# Exploring a nanobody interface, side chain by side chain

The target is a HAD hydrolase-like protein from Bacillales.

Target sequence: MMKNYEYILFDLDGTLSDPKIGITKSVQYALKRMGITENNLDYLESFIGPPLQQSFLEFYSFDEPQIQTAITHYRERFIDKGMYENTLYEHIPSLLQELSDNGHTLVIATSKPTVFAEEILKYFNIHHHFDLIVGSNLDGTSTSKTEIIQHILHHYSDQPKGSFIMIGDRKHDIIA

Starting nanobody, numbered sequentially like the target: EVQLVESGGGLVQAGGSLRLSCVASGITISDSPMAWYRQPPGNERDWVATILRNDGFYADSVKGRFTVSRDNAKNTLYLQMNSLEPEDTATYYCWDYRRRIWGQGTLVTVSS

The two are predicted to dock like this:
Amino acid sequence: MMKNYEYILFDLDGTLSDPKIGITKSVQYALKRMGITENNLDYLESFIGPPLQQSFLEFYSFDEPQIQTAITHYRERFIDKGMYENTLYEHIPSLLQELSDNGHTLVIATSKPTVFAEEILKYFNIHHHFDLIVGSNLDGTSTSKTEIIQHILHHYSDQPKGSFIMIGDRKHDIIA
Amino acid sequence: EVQLVESGGGLVQAGGSLRLSCVASGITISDSPMAWYRQPPGNERDWVATILRNDGFYADSVKGRFTVSRDNAKNTLYLQMNSLEPEDTATYYCWDYRRRIWGQGTLVTVSS
């Protein structure tokens, strides 16, 4: 129950919106530019959530130069199309409004780079509900959920930690 | 009328620099991601650089040599191109992601 928490932290991907098409097609594009054809987008759903660097290493054994090249290709398509090939879950706008009306402070905590998260939230016209939007850096630093949550707790350092709840840590659905 | 008009192209020797401009009219570029693409002779149009808010994104072939920027007061997108190579020879186009419109292009020729 969220009514006992002043601060509610939301993940973005898979929690507020379904990013499947945008992420998997942008990965597919990056792989094709690296000489790898993957026609089954379902196999690329494992890229949803973890940092891209980790996923290219784990699933394709790319070395560091290959990872950076793949991320460049991914971002080319992601900025063009992928950010907008995203579906906000139907109940989210009313949930966010209800939580705001009940006095909760809403925060985004995502492994996605902050600049992309901000653009996606503006695209959905829900960015105004959030007091703070914290994601990773574009250079691939600060991608762990732990680092992101610690940044948020530090930002609100005058508040007891018991005032915070995180929703959508990859394995959780929205509870509302 | 909505237009993107590129300028600043020309002939330059390898190792030289050029600055391209893309002037927008009928729209405001500050509210949209913007990009530069290029089309080498006889080839497809290739992505070069994108500006999203204040962050620049670059194709590997131009990283460290090219810088994308914009001047919102002049409604103008820029591409600063340094250390030019013959492979940079192309017609350069600006692109507005939100409105899905192209400029007419400006030719850059880099001689060896």

Every structure and binding outcome here is a computed prediction, not a measurement.

## 1. Position 98

The first design puts methionine in place of the nanobody's Arg98, a CDR3 residue that forms a salt bridge with target Glu119. The predicted outcome is a large loss of binding. No reliable binding arrangement emerges, suggesting that the starting interface depends on this charge pair. The starting sequence remains the working design.

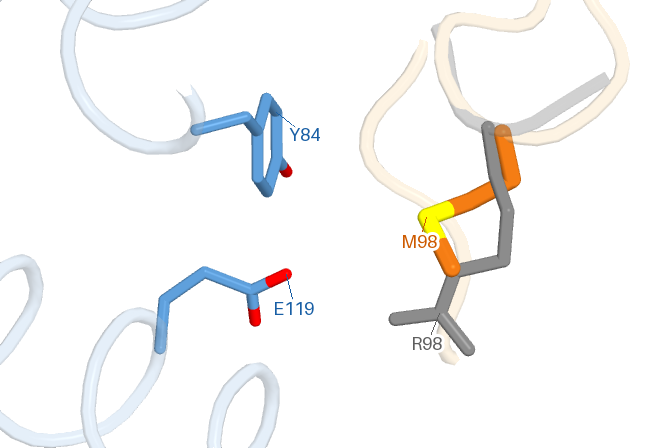
Methionine (orange) in place of Arg98 (gray), overlaid on the earlier pose, with target Tyr84 and Glu119 (blue). Only one of the repeated predictions is pictured each time, with dashes for its possible hydrogen bonds; a bond that most other predictions lack is treated as absent in the text.

## 2. Positions 33, 55 and 97

Serine replaces Pro33 in CDR1, tyrosine replaces Asp55 in CDR2, and arginine replaces Tyr97 in CDR3. On the target, Pro33 grazes Tyr84 and Glu119, Asp55 rests against Leu138, and Tyr97 lies on Ile79 and Asp80. Relative to the working design, the trio is predicted to strongly favor complex formation.

Ser33 hydrogen-bonds to target Tyr84, Tyr55 covers target Val115 and Leu138, and Arg97 bonds to the backbone of target Asp80 while leaning on Tyr84. Framework residues Tyr37 and Trp47 also gain contacts with Asp80, although a few contacts elsewhere disappear. An aromatic ring plausibly suits the hydrophobic patch better than a carboxylate, but the credit cannot be divided. All three substitutions carry forward.

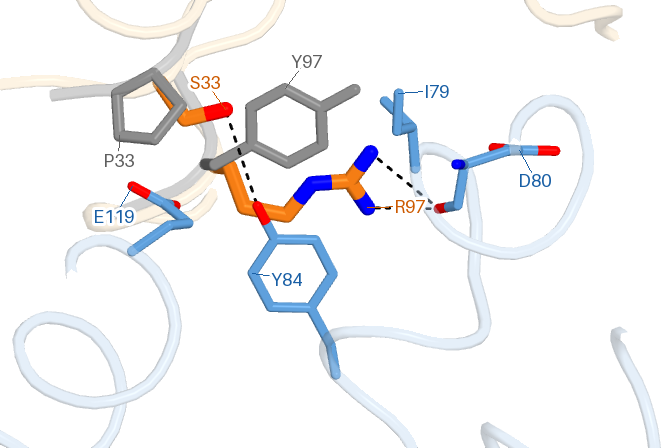
Arginine in place of Tyr97 and serine in place of Pro33, with the old binder overlaid on the new pose, beside target Ile79, Asp80, Tyr84 and Glu119.

## 3. Positions 28, 33 and 100

Serine replaces Thr28, valine replaces Ser33, and glutamate replaces Arg100. Thr28 in CDR1 has no lasting target contact, Ser33 bonds to target Tyr84, and Arg100 in CDR3 skims target Tyr123. Compared with the working design, computed binding is much worse.

Val33 cannot make the hydrogen bond, and neither Ser28 nor Glu100 engages the target. The nanobody shifts, losing some Trp47 packing and the salt bridge from framework Asp60 to target Arg33. The missing hydroxyl at position 33 may contribute.

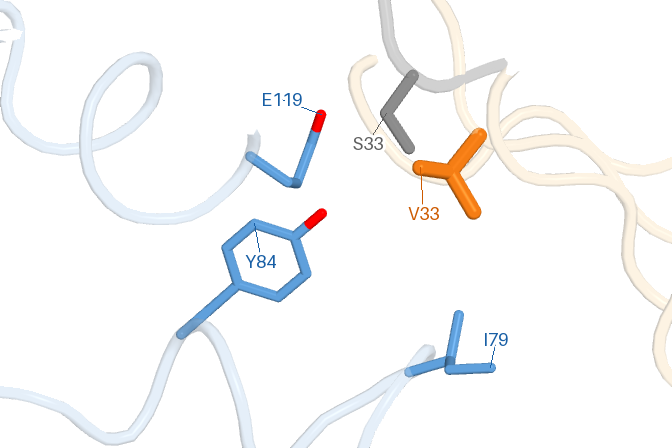
Valine in place of Ser33, with target Ile79, Tyr84 and Glu119.

## 4. Positions 50, 57 and 97

Methionine goes in place of Thr50, Phe57 and Arg97. In CDR2, Thr50 touches target Ile79, and Phe57 sits against target Ile79, Phe116 and Leu138. Arg97 contacts target Asp80 and Tyr84. Expected affinity is severely compromised, and the complex cannot be modelled convincingly. Flexible methionines may be poor stand-ins for a compact residue, a rigid ring and a hydrogen-bond donor.

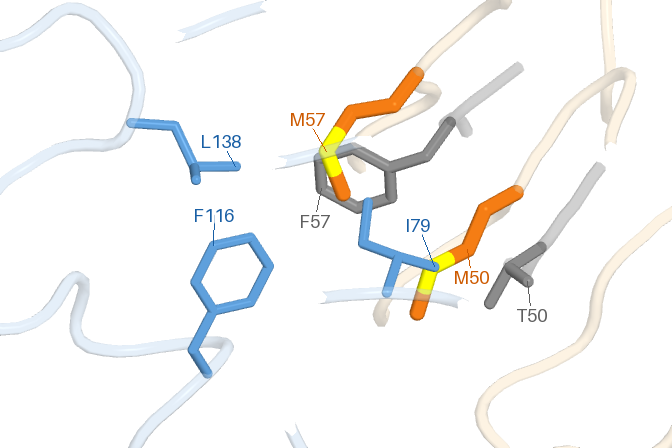
Methionine in place of Phe57 and Thr50, with target Ile79, Phe116 and Leu138.

## 5. Positions 31, 53 and 55

Tryptophan replaces Asp31, alanine replaces Arg53, and valine replaces Tyr55. Asp31 in CDR1 brushes target Lys122, Arg53 in CDR2 pairs with target Glu118, and Tyr55 covers target Val115 and Leu138. Taken together, these substitutions appear to strongly disfavor binding in the prediction.

Trp31 and Ala53 find no steady partners, and Val55 only just reaches Leu138. Losing both a salt bridge and hydrophobic coverage is the likely cost.

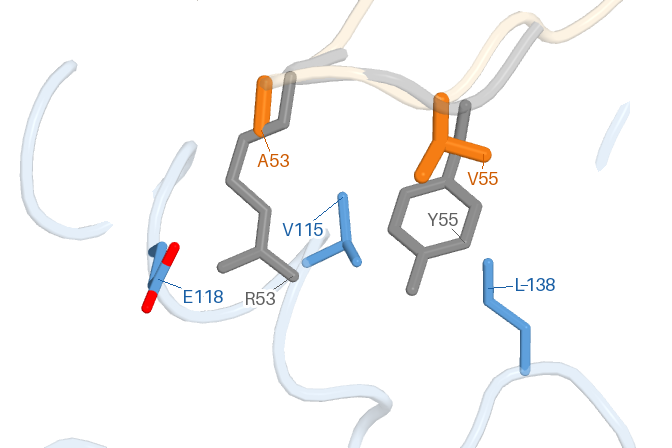
Valine in place of Tyr55 and alanine in place of Arg53, with target Val115, Glu118 and Leu138.

## 6. Position 98

Methionine again goes in place of Arg98, this time in the working design from design 2, where the arginine has no stable target contact. The predicted outcome is a gain in binding.

Met98 settles against target Glu119, Lys122 and Tyr123, where an aromatic ring and the carbon stretches of two charged side chains offer nonpolar surface. Unlike in design 1, there is no salt bridge to give up, which probably explains the reversal. Met98 carries forward, and in this new working design Ser33 bonds to target Glu119.

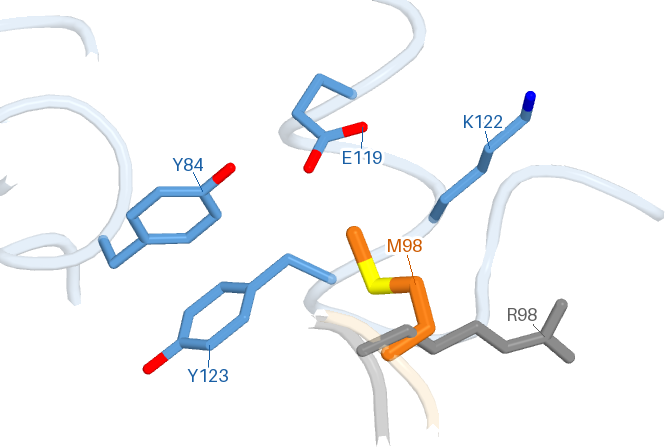
Methionine in place of Arg98, with target Tyr84, Glu119, Lys122 and Tyr123.

## 7. Positions 52, 53 and 55

Within CDR2, glutamine replaces Leu52, tyrosine replaces Arg53, and phenylalanine replaces Tyr55. On the target, Leu52 nestles against Val115, Phe116 and Glu119, Arg53 pairs with Glu118, and Tyr55 meets Val115 and Leu138. Relative to the working design, the set is predicted to sharply disfavor complex formation.

No dependable pose appears. A polar amide on a largely hydrophobic patch and the loss of a positive charge are both plausible causes.

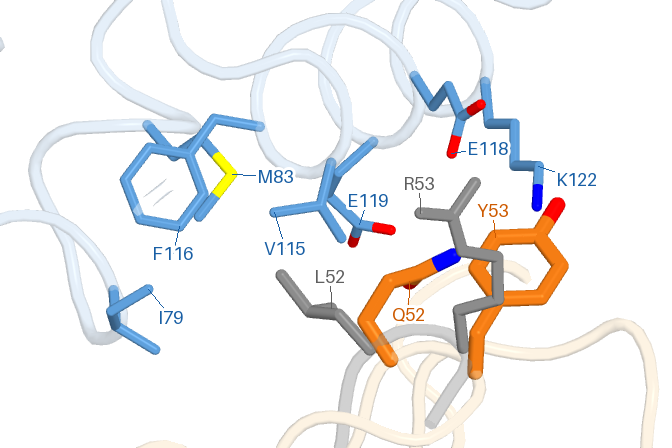
Glutamine in place of Leu52 and tyrosine in place of Arg53, overlaid on the earlier pose, with target Val115, Phe116, Glu118 and Glu119.

## 8. Position 28

This design has only serine in place of Thr28, which makes no steady contact with the target. Its computed binding is about equivalent to that of the working design. Ser28 also stays clear of the target, so the loss in design 3 probably comes from the other substitutions. Thr28 stays.

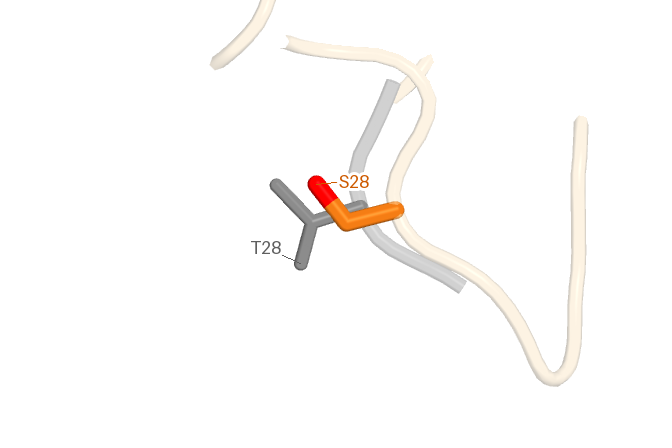
Serine in place of Thr28, with no target residue near enough to draw.

## 9. Positions 32, 52 and 98

Lysine replaces Ser32, isoleucine replaces Leu52, and glutamate replaces Met98. Ser32 in CDR1 has no regular partner, Leu52 touches target Val115, Phe116 and Glu119, and Met98 lies along target Glu119, Lys122 and Tyr123. Predicted affinity is compromised.

Lys32 gains nothing, Ile52 misses Phe116, Glu98 loses the methionine's packing, and Ser33 lets go of Glu119. Repulsion between Glu98 and target Glu119 could play a part.

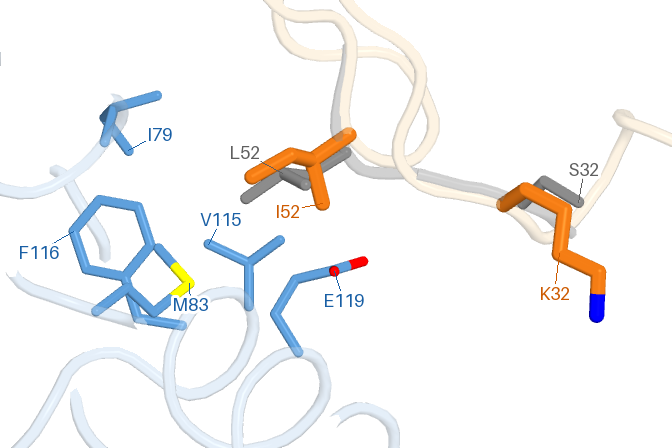
Isoleucine in place of Leu52 and lysine in place of Ser32, with target Val115, Phe116 and Glu119.

## 10. Position 33

Here tyrosine goes in place of Ser33, the hydrogen-bond partner of target Glu119. On its own, the substitution is predicted to disfavor binding.

Tyr33 bonds to the backbone of target Ile79 and presses against Ile79, Tyr84 and Glu119. However, Met98 loses target Glu119 and Tyr123, and Leu52 loses target Phe116. The bulky ring seems to make its contacts at its neighbors' expense.

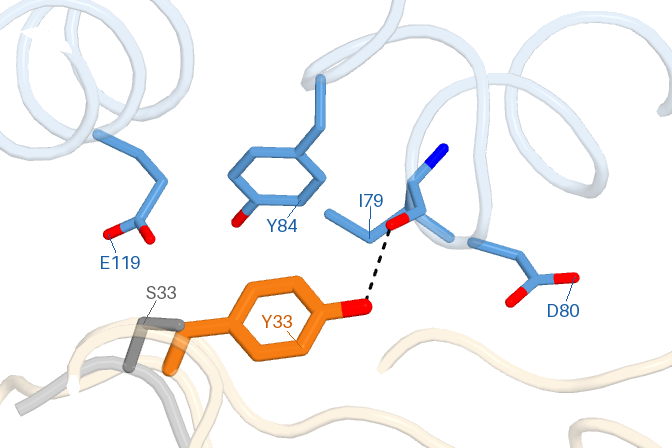
Tyrosine in place of Ser33, with target Ile79, Asp80, Tyr84 and Glu119.

## 11. Position 55

Glycine goes in place of Tyr55, whose ring covers target Val115 and Leu138. The modelled outcome is a large loss of binding, with no trustworthy pose. Glycine leaves the hydrophobic patch uncovered and may also loosen CDR2. As the only substitution, it points to Tyr55 as an anchor.

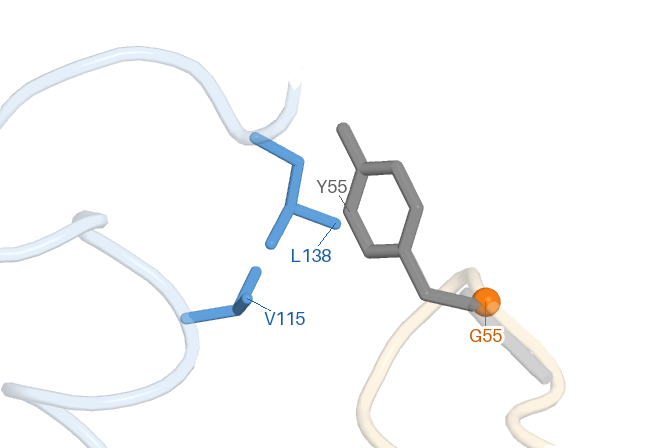
Glycine in place of Tyr55, with target Val115 and Leu138.

## 12. Position 33

Asparagine goes in place of Ser33, which bonds to target Glu119. Relative to the working design, this is expected to disfavor complex formation.

Asn33 hydrogen-bonds to both target Tyr84 and Glu119, so the contacts do not explain the decline. As with tyrosine, the site may simply prefer something smaller.

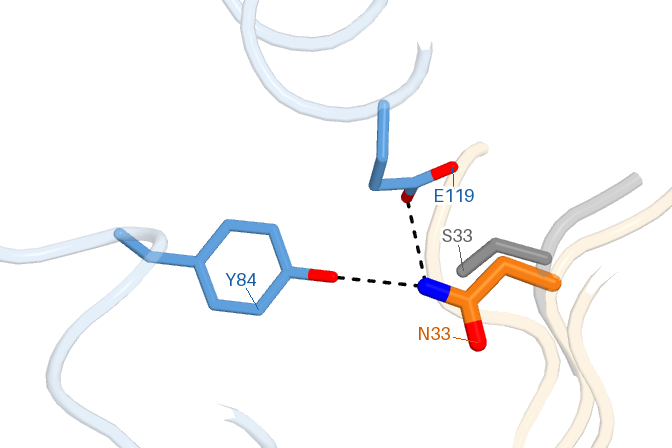
Asparagine in place of Ser33, with target Tyr84 and Glu119.

## 13. Positions 53, 55 and 97

Leucine replaces Arg53, glutamate replaces Tyr55, and serine replaces Arg97. The original residues contact the target at Glu118, at Val115 and Leu138, and at Asp80 and Tyr84, respectively. Against the working design, computed binding is far worse.

Leu53 trades the salt bridge for contact with Val115, Glu55 keeps only Leu138, and Ser97 keeps only Tyr84. Ser33 also loses its hydrogen bond. Removing two positive charges and adding a negative one probably suits this acidic surface poorly.

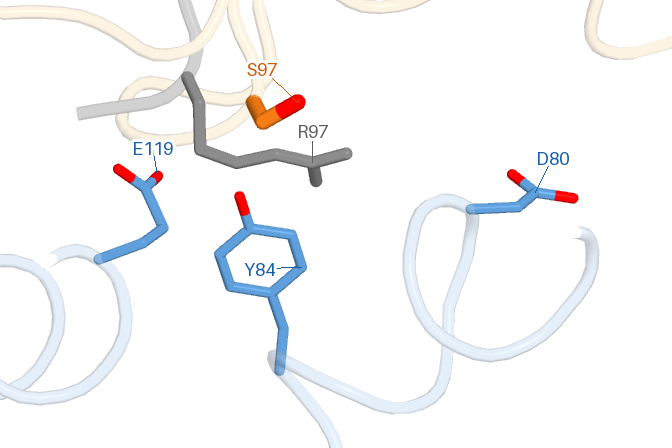
Serine in place of Arg97, with target Asp80, Tyr84 and Glu119.

## 14. Positions 31, 52 and 53

Methionine replaces Asp31, tyrosine replaces Leu52, and asparagine replaces Arg53. Asp31 now makes a backbone hydrogen bond with target Lys122, Leu52 sits on target Val115, Phe116 and Glu119, and Arg53 pairs with target Glu118. Expected affinity is badly compromised.

The nanobody finds no convincing placement. Tyrosine may crowd the leucine's site, and neutral asparagine cannot form a salt bridge.

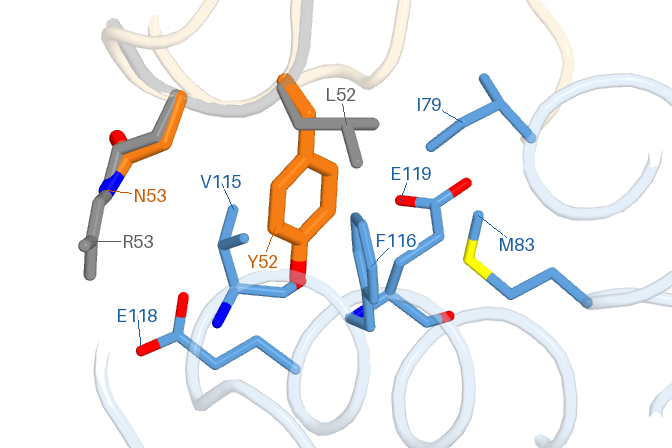
Tyrosine in place of Leu52 and asparagine in place of Arg53, overlaid on the earlier pose, with target Val115, Phe116, Glu118 and Glu119.

## 15. Positions 33, 52 and 98

Proline returns in place of Ser33, alongside isoleucine in place of Leu52 and glutamate in place of Met98. All three existing residues touch target Glu119, with Leu52 also on Val115 and Phe116, and Met98 on Lys122 and Tyr123. Together, the substitutions are predicted to strongly disfavor binding.

Pro33 touches Glu119 without a hydrogen bond, Ile52 keeps only Val115, and Glu98 scarcely reaches Lys122. The drop exceeds that of design 9, which shares two substitutions, hinting that proline adds to the cost.

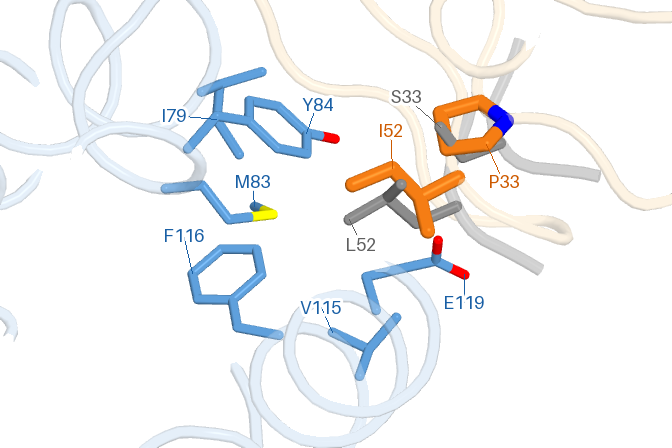
Isoleucine in place of Leu52 and proline in place of Ser33, with target Tyr84, Val115, Phe116 and Glu119.

## 16. Position 52

This design has just isoleucine in place of Leu52, which contacts target Val115, Phe116 and Glu119. The predicted outcome is no real change in binding.

Ile52 gives up Phe116 but keeps the other two, and a similar hydrophobic side chain seems sufficient. That makes Glu98 the stronger shared suspect in designs 9 and 15. Leu52 stays.

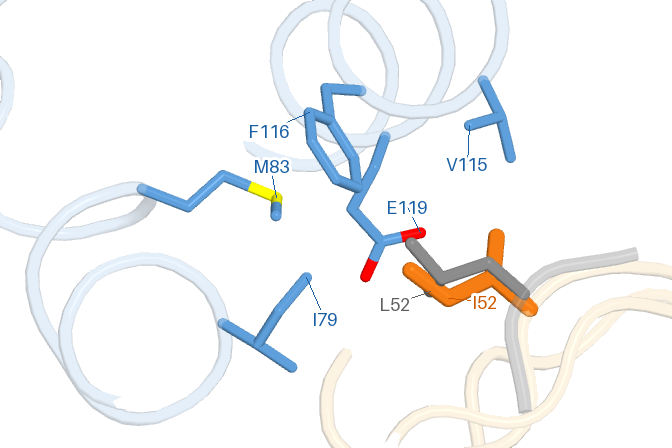
Isoleucine in place of Leu52, with target Val115, Phe116 and Glu119.

## 17. Positions 33, 57 and 97

Glycine replaces Ser33, threonine replaces Phe57, and leucine replaces Arg97. Ser33 bonds to target Glu119, Phe57 spans target Ile79, Phe116 and Leu138, and Arg97 holds target Asp80 and Tyr84. Relative to the working design, the combination is predicted to heavily disfavor complex formation.

No credible pose remains, probably because two hydrogen-bond donors and a well-packed ring disappear at once.

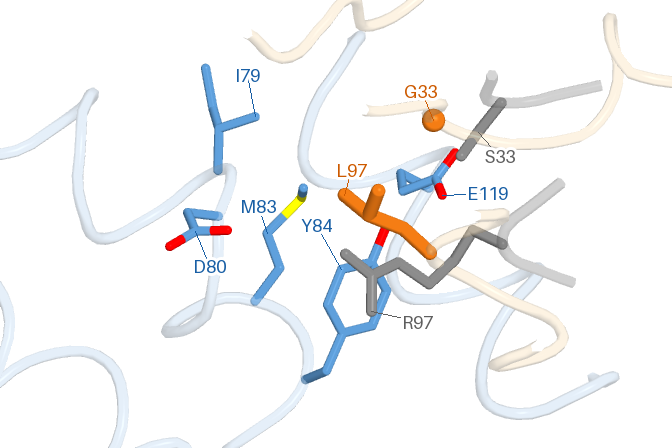
Leucine in place of Arg97 and glycine in place of Ser33, with target Asp80, Tyr84 and Glu119.

## 18. Positions 32, 52 and 53

Asparagine replaces Ser32, methionine replaces Leu52, and lysine replaces Arg53. Ser32 has no steady partner, Leu52 rests on target Val115, Phe116 and Glu119, and Arg53 pairs with target Glu118. Compared with the working design, computed binding is better.

Met52 keeps the leucine's contacts and also reaches target Met83. Lys53 preserves the salt bridge, while Asn32 stays unengaged. Methionine's longer reach is a plausible explanation, though it is not tested alone. All three carry forward.

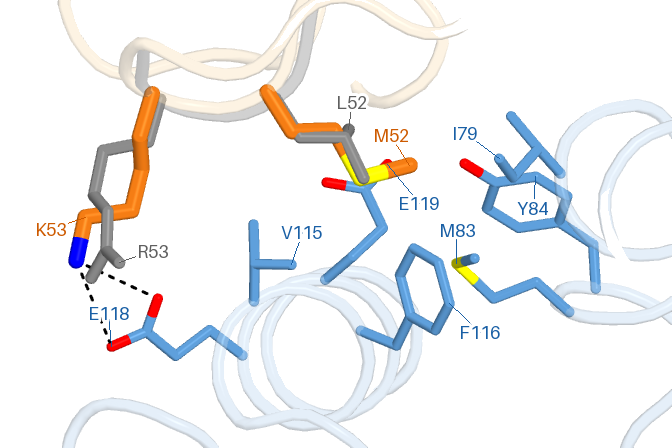
Methionine in place of Leu52 and lysine in place of Arg53, with target Met83, Val115, Phe116, Glu118 and Glu119.

## What this target wants

Design 18 is the best overall, with a confidently modelled interface and far better predicted binding than the start. It carries Asn32, Ser33, Met52, Lys53, Tyr55, Arg97 and Met98.

Its sequence: EVQLVESGGGLVQAGGSLRLSCVASGITISDNSMAWYRQPPGNERDWVATIMKNYGFYADSVKGRFTVSRDNAKNTLYLQMNSLEPEDTATYYCWDRMRRIWGQGTLVTVSS

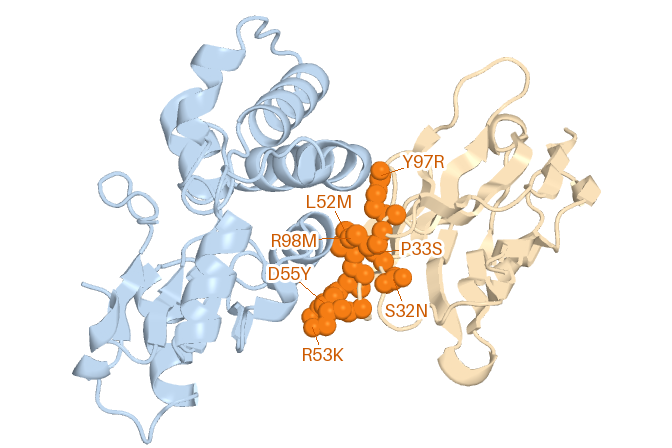
The final complex, with the target pale blue, the nanobody pale orange, and side chains that differ from the start as orange spheres.

The predictions favor hydrophobic coverage of target Ile79, Met83, Val115, Phe116 and Leu138. CDR2 supplies it through Thr50, an aliphatic side chain at 52, and the rings of Tyr55 and Phe57. In CDR3, methionine at 98 suits target Lys122 and Tyr123 once an arginine there no longer pairs with Glu119.

Around that core, the favored designs have a positive residue at 53 for target Glu118, a small serine at 33 for target Glu119, and arginine at 97 for the backbone of target Asp80. Nanobody Asp31 adds a backbone bond to target Lys122. The framework contributes too, with Tyr37 and Trp47 along target Glu76, Ile79 and Asp80, and Asp60 paired with target Arg33.

The predictions argue most directly against tyrosine or asparagine at 33 and against stripping the side chain from 55. Grouped substitutions also caution against losing the positive charge at 53, replacing Phe57 or Arg97, and placing glutamate at 98 beside this acidic surface.